Researcher: The target is a family I36 peptidase inhibitor from Actinomycetes, or possibly one domain of it: MTSRLRSALLAVGMSVTAALTPAGVAHADRASTAGAIGSCPSGYLCLYTGTDFAGDQFTVTSLVPNGTCVSLVDHGWGDRAHSAVNTHNSGAAMFMNDGCLGGPYQVPANSSLASFGGFTPRSVWVPRAW

The starting nanobody, numbered sequentially, is: QVQLVESGGGLVQAGGSLRLSCAASGRTSSIIMIGWFRQAPGKERDIVAAITWSDGKTYYADSVKGRFTISRDNAKNTVYLQMNSLKPEDTAVYYCNAPEYDPSLGPIPASWGQGTQVTVSS

Backbone model:
């Protein structure tokens, strides 16, 4: 019986391309490395391309107090996410249509969703970071 | 908390135009986005268009793109749907809707109003 220890990827060459968000309403960022809930900054919604928080990460929060809708399509993230972490003290939501249209698929406060089933979002609503 | 009332529907010939209104009242300072939806007899309610409050960004279903325009008047707390080049398949009850907001859950489904009937004759 061979037990392979997971290789710790000690030489993670991270090319973090910070996407410039439009001023005033939201901060969004992309990372090419993910896979742990702890990699989600406090006060953010984090989306992952794989289930179980694996794959590439997209992080987003609102800069305005009432929260805001963020188009995943405009950030090249439409229909890509399959798991999520919400580190806000308030709920966030995902939507199958761009523009936060239709019924919400909720990501409750301080929670995570390891899988969405067959759902893939095209937009999100996020509360303020603080 | 926010009350939304649709108006402006009616009977129009194909190729004609109508302007629908969605008047908001109550806690209108909490509006994040408003969407227009429609439901034809025997069909599911479909998205038509939406507008976000923070930056005025607009979204359209493919079937109405180029013919319909959503806009807002913040002073009147009203969202409009300008419908041009109307077709018989645009016949439906039109609803405006915005998510209700729960402090813990965020956006939650809101109740639907009575809507406004649009009928496009050939």
């Amino acid at each position: 019986m061979t037990s392979r220890l997971r290789s710790a990827l000690l030489a993670v060459g991270m090319s973090v391309t910070a996407a410039l968000t439009p001023a005033g309403v939201a901060h969004a960022d992309r990372a090419s490395t993910a896979g742990a809930i702890g990699s989600c900054p406090s006060g953010y919604l984090c989306l992952y391309t794989g289930t179980d928080f694996a794959g590439d990460q997209f992080t987003v929060t609102s800069l305005v107090p009432n929260g805001t809708c963020v188009s995943l399509v405009d950030h090249g993230w439409g229909d890509r996410a399959h798991s999520a972490v919400n580190t806000h003290n308030s709920g966030a939501a995902m939507f199958m249509n761009d523009g936060c249209l239709g019924g919400p698929y909720q990501v409750p406060a301080n929670s995570s969703l390891a899988s969405f089933g067959g759902f893939t979002p095209r937009s999100v609503w996020v509360p303020r970071a603080w | 908390q926010v009350q939304l009332v649709e108006s402006g529907g009616g009977l129009v010939q194909a190729g004609g135009s109508l302007r629908l209104s969605c008047a908001a009242s109550g806690r209108t300072s909490s509006i994040i986005m408003i969407g227009w939806f429609r439901q034809a007899p025997g069909k599911e309610r479909d998205i038509v268009a939406a507008i976000t409050w923070s930056d005025g960004k607009t979204y359209y279903a493919d079937s109405v793109k180029g013919r319909f325009t959503i806009s807002r008047d913040n002073a009147k707390n009203t969202v409009y749907l300008q419908m041009n080049s109307l077709k018989p398949e645009d016949t439906a009850v039109y609803y405006c809707n915005a998510p209700e907001y729960d402090p813990s859950l965020g956006p939650i489904p809101a109740s639907w109003g009575q809507g406004t009937q649009v009928t496009v004759s050939s």

Modeller: All structures and binding effects here are computed rather than measured, and may be mistaken.

Researcher: Binder T52 in CDR2 rests on target C69. In CDR3, P99 has no steady partner and I108 grazes target P104 and Q106. Does T52→Y + P99→Y + I108→T leave affinity intact?

Modeller: Predicted affinity actually increases, making this the current lead. Y52 still meets C69, Y99 lies against target F95 and P104, and T108 hydrogen-bonds to Q106. The pose shifts: binder P103 and S104 gain backbone hydrogen bonds to target G91 and A109, binder Y59 moves from target D98 and G99 to L101, and binder K57 loses its salt bridge to D74. No single substitution can take the credit.

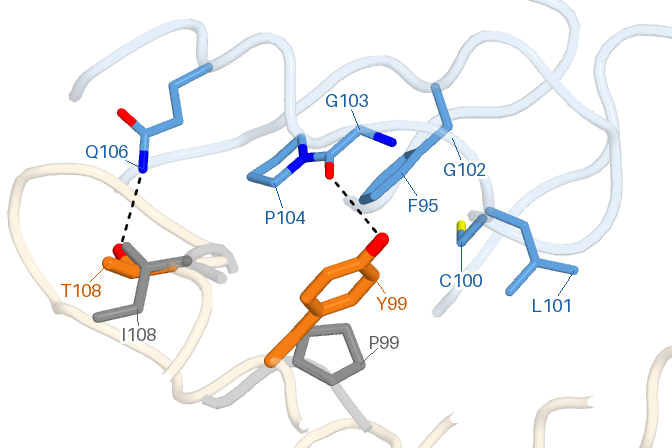
P99→Y and I108→T near target F95, P104 and Q106, with old side chains gray, new ones orange and target residues blue. The close-ups each come from a single predicted structure, whose polar contacts are dashed; the text follows the consensus of the predictions, so the two can differ.

Researcher: Binder Y99 now touches target F95 and P104. How would you classify the effect of Y99→L on binding?

Modeller: Increased, by prediction, so it becomes the current lead. L99 keeps both partners, although binder Y52 leaves target C69. A smaller, purely nonpolar side chain probably fits this hydrophobic patch more comfortably.

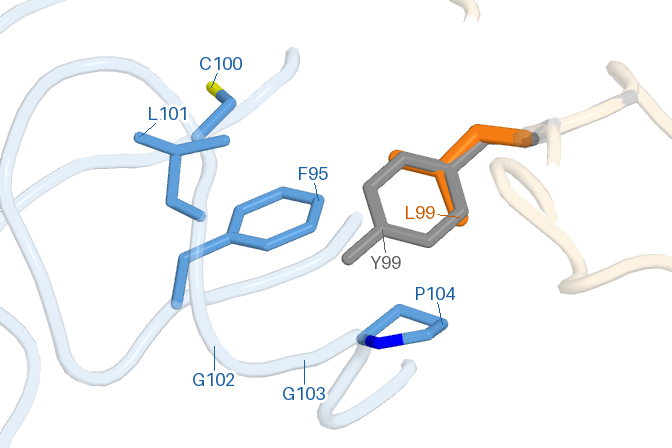
Y99→L beside target F95 and P104.

Researcher: Binder G106 skims target G91, A92 and Q106, T108 hydrogen-bonds to that glutamine, and P109 rests on target P104. Would G106→L + T108→N + P109→Q lose its grip?

Modeller: Yes, its modelled grip loosens drastically, with no reliable placement on the target. Crowding where the glycine was, or disturbing either contact, could be responsible.

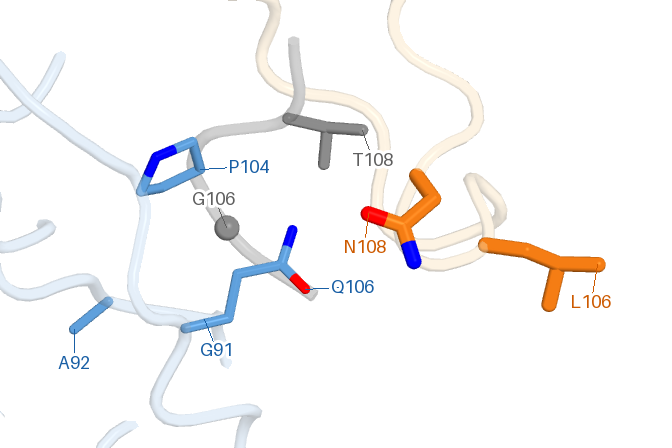
G106→L and T108→N laid onto the earlier pose, near target G91, A92, P104 and Q106.

Researcher: Binder Y101 touches target W125 and hydrogen-bonds to G91's backbone. P103 also pairs with that backbone, and L105 leans on target P108. Does affinity survive Y101→E + P103→H + L105→F?

Modeller: Yes, predicted affinity is about the same, and the current lead stays. E101 keeps W125 but loses the G91 bond. H103 retains the backbone pairing and adds a hydrogen bond to target S90, while F105 still meets P108. Gains and losses may cancel.

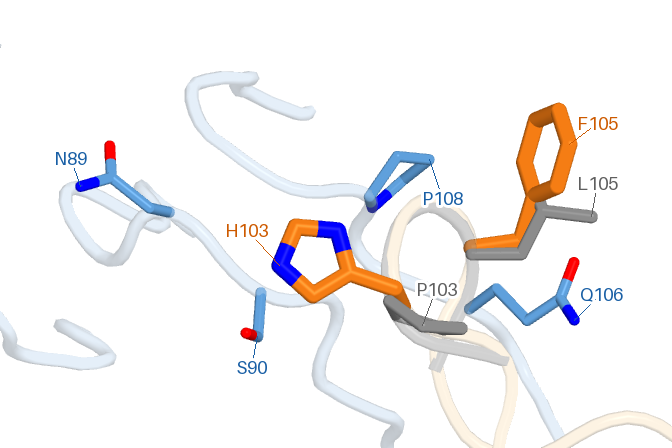
P103→H and L105→F near target S90 and P108.

Researcher: Binder P107 nestles among target A92, A93, F95 and W125, its backbone hydrogen-bonded to Q106. Does P107→Y increase binding, decrease it or leave it unchanged?

Modeller: Predicted binding decreases sharply, and the binder's position becomes uncertain. Proline probably both fits this small hydrophobic hollow and shapes the loop, which bulky tyrosine cannot do.

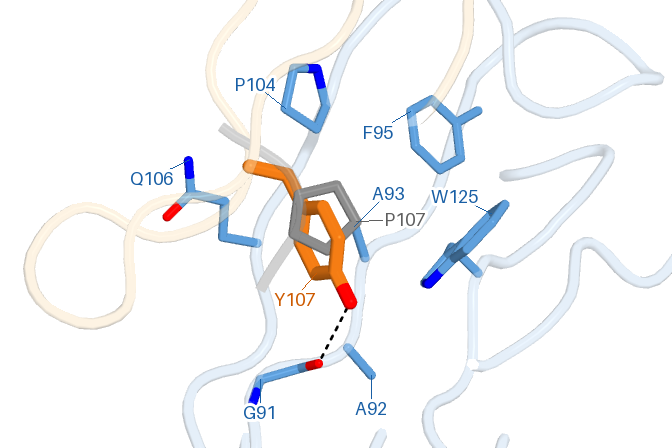
P107→Y among target A92, A93, F95 and W125.

Researcher: Binder I32 in CDR1 lies against target W125. Would I32→F loosen the grip?

Modeller: Yes, the expected grip is weaker. F32 still touches W125, so the contacts don't explain the loss. Isoleucine's compact shape may simply fit better.

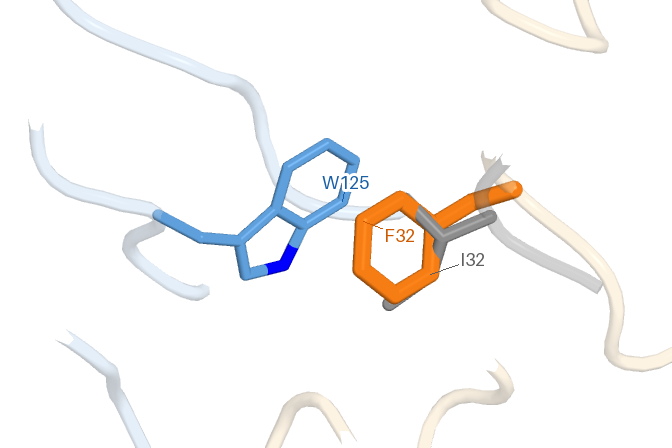
I32→F beside target W125.

Researcher: Back to binder L105, against target P108. Does L105→P leave affinity intact?

Modeller: No, predicted affinity drops steeply, and no dependable binding arrangement emerges. Phenylalanine was accommodated in an earlier combination, so I suspect the backbone: proline restricts its angles and removes its amide hydrogen.

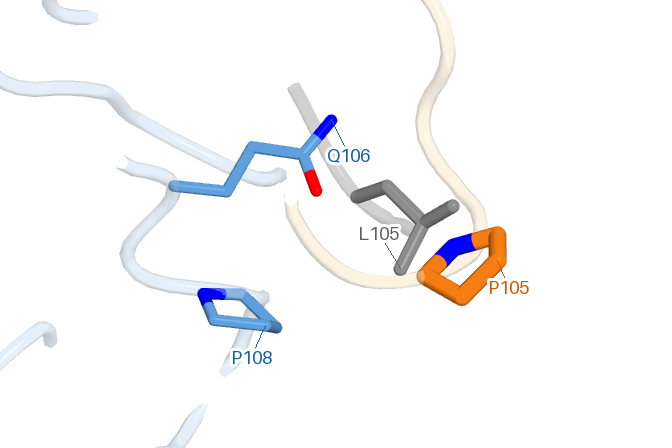
L105→P laid onto the earlier pose, near target Q106 and P108.

Researcher: Binder Y59 touches target L101, P103 pairs with G91's backbone, and L105 meets P108. How does Y59→H + P103→G + L105→E classify?

Modeller: As decreased predicted binding. H59 and G103 keep those contacts, but E105 only brushes the target. Binder Y101 loses its G91 bond, while Y52 regains target C69. A floppier loop or poorer nonpolar contact could each contribute.

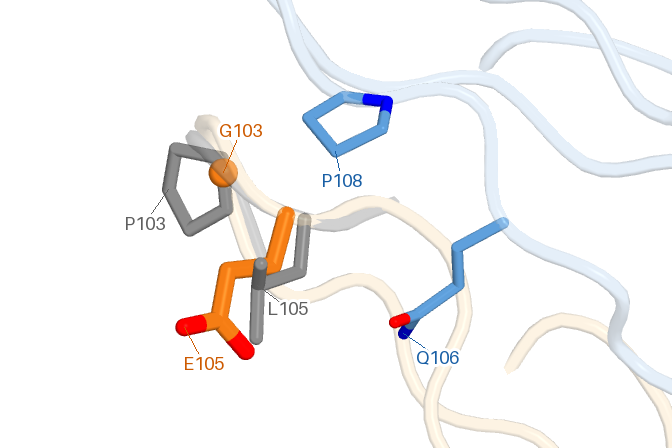
L105→E and P103→G, with target Q106 and P108.

Researcher: If binder I32, against target W125, undergoes I32→R, does the grip suffer?

Modeller: Yes, the modelled grip loosens. R32 keeps W125 and hydrogen-bonds to target N66's backbone, and binder Y52 picks up target C69 and G99. Those extra contacts don't account for a loss, but both larger replacements fare worse, suggesting a preference for compact side chains.

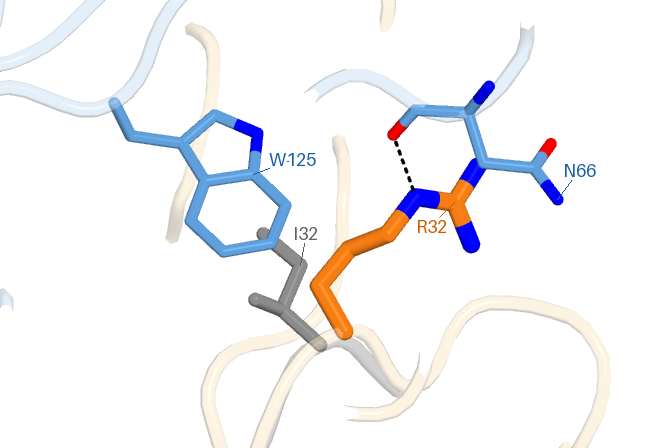
I32→R near target N66 and W125.

Researcher: Binder G106 makes only glancing contact with target G91, A92 and Q106. Is affinity preserved with G106→Q?

Modeller: No, predicted affinity falls heavily, leaving no trustworthy docking. The loop may need glycine's backbone angles, or lack room for a side chain. Either would also fit the earlier variant containing G106→L.

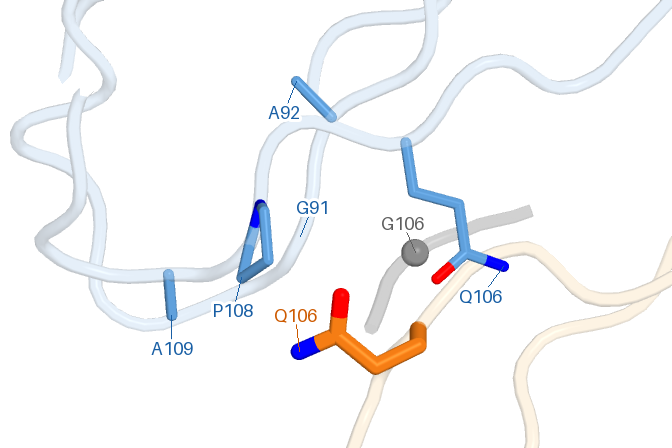
G106→Q near target G91, A92 and Q106.

Researcher: Binder S54 has no steady partner, P107 fills the hollow by target F95 and W125, and P109 touches target P104. How would you classify S54→G + P107→L + P109→F?

Modeller: Predicted binding is greatly decreased, without a settled position on the target. Given the tyrosine result, losing P107 is my main suspect, though this combination cannot establish that.

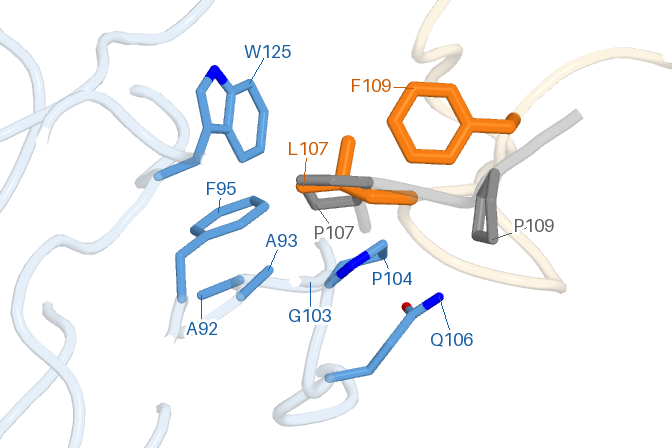
P107→L and P109→F near target F95, P104 and W125.

Researcher: Would P107→L alone, in that same hollow, cost the binder its grip?

Modeller: Yes, the computed grip is far weaker and the placement again unreliable. This substitution suffices for a loss like the previous one. Hydrophobicity apparently cannot replace proline's ring.

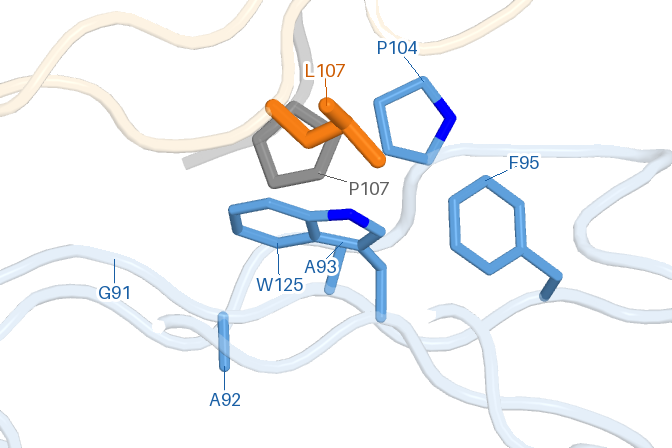
P107→L among target A92, A93, F95 and W125.

Researcher: Binder Y101 contacts target G91 and W125, L105 contacts P108, and P109 contacts P104. Does affinity hold with Y101→H + L105→F + P109→A?

Modeller: No, predicted affinity drops. H101 keeps W125 without the G91 bond, and F105 and A109 only graze the target. Binder P103 and S104 lose their backbone bonds, although M33 and Y52 gain target C100 and C69. CDR3 seems less well seated, but the blame can't be divided.

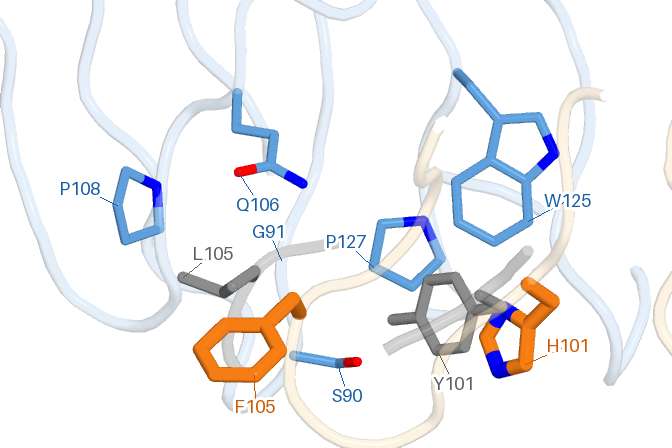
Y101→H and L105→F near target G91, P108 and W125.

Researcher: In the current lead, CDR1's M33 only brushes target C100 and L101. Is binding increased, decreased or unchanged by M33→Y?

Modeller: Increased, according to the prediction, and this becomes the current lead. Y33 hydrogen-bonds to C100's backbone and presses against L101. Tyrosine likely suits this loop by offering a ring to the leucine and a hydroxyl to exposed backbone.

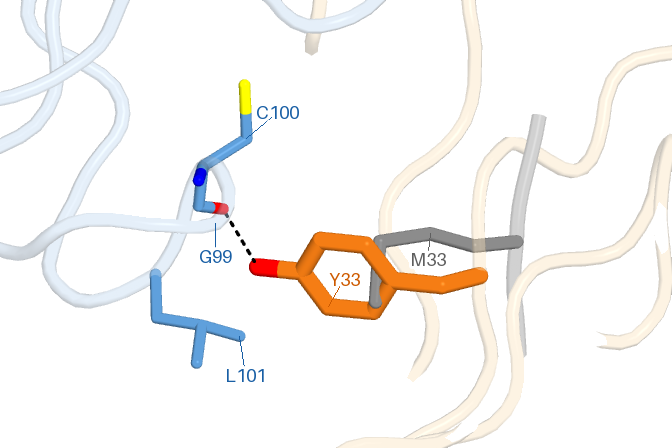
M33→Y beside target G99, C100 and L101.

Researcher: Binder L99 touches target F95 and P104, S104 pairs with A109's backbone, and L105 now just skims P108 and nearby residues. Would L99→Y + S104→R + L105→R lose grip?

Modeller: Yes, the expected grip loosens severely, with no credible bound arrangement. Tyrosine at 99 was less favorable earlier but still docked, so one or both arginines may contribute.

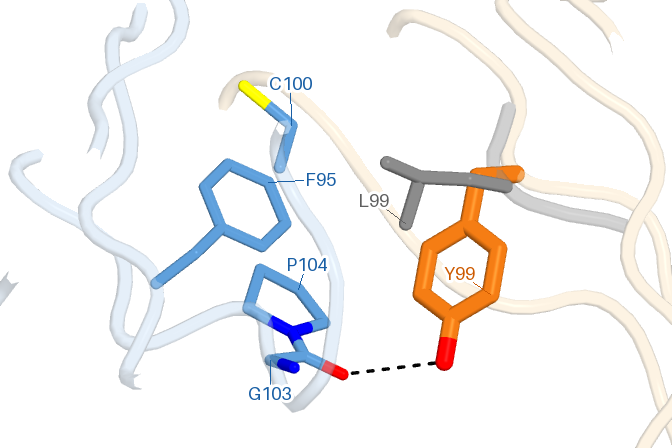
L99→Y near target F95 and P104.

Researcher: Does L105→R alone, at that lightly touching position, leave affinity intact?

Modeller: Yes, predicted affinity is essentially unchanged, so the current lead stays. R105 skims target G91, A92, Q106 and P108 just as leucine does. The previous loss therefore points toward S104→R, L99→Y or the combination.

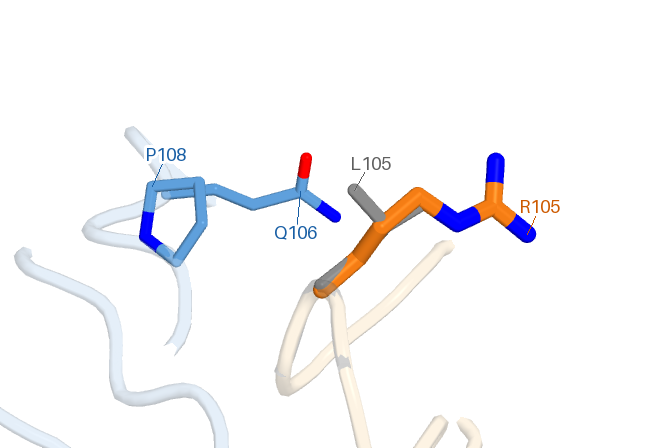
L105→R near target Q106 and P108.

Researcher: Which design is best overall?

Modeller: The one carrying M33→Y + T52→Y + P99→L + I108→T. It is predicted to bind far better than the start, with moderate confidence in the interface. Its sequence is: QVQLVESGGGLVQAGGSLRLSCAASGRTSSIIYIGWFRQAPGKERDIVAAIYWSDGKTYYADSVKGRFTISRDNAKNTVYLQMNSLKPEDTAVYYCNALEYDPSLGPTPASWGQGTQVTVSS

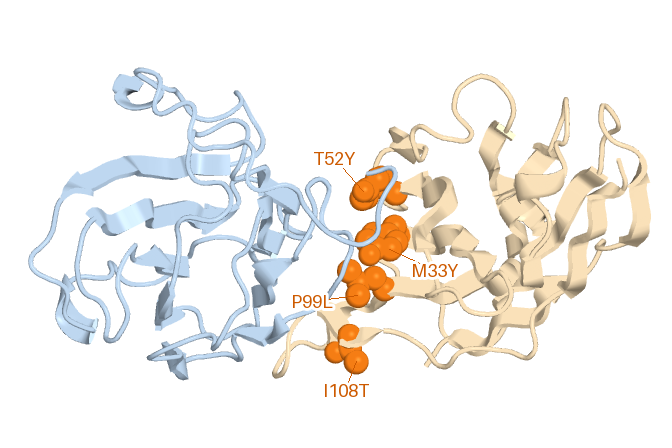
The final complex, with the target pale blue, the binder pale orange and side chains that differ from the start as orange spheres.

Researcher: What does this target want from a binder?

Modeller: The predictions favor a precisely shaped CDR3, with glycine at binder 106 and proline at 107 filling the hollow formed by target A92, A93, F95 and W125. Binder Y101, P103, S104 and T108 supply hydrogen bonds to target G91, A109 and Q106, although their individual worth is untested.

Around that core, the predictions favor compact hydrophobic side chains: binder I32 against target W125, and L99 against F95 and P104, which binder P109 also touches. Tyrosines suit the target's G99 to L101 loop, with binder Y33 and Y52 bonding to its backbone and Y33 and Y59 covering L101. Of these tyrosines, only Y33 is tested alone.

Binder 105 tolerates arginine, but the predictions argue against proline there, larger residues at 32, and replacing G106 or P107.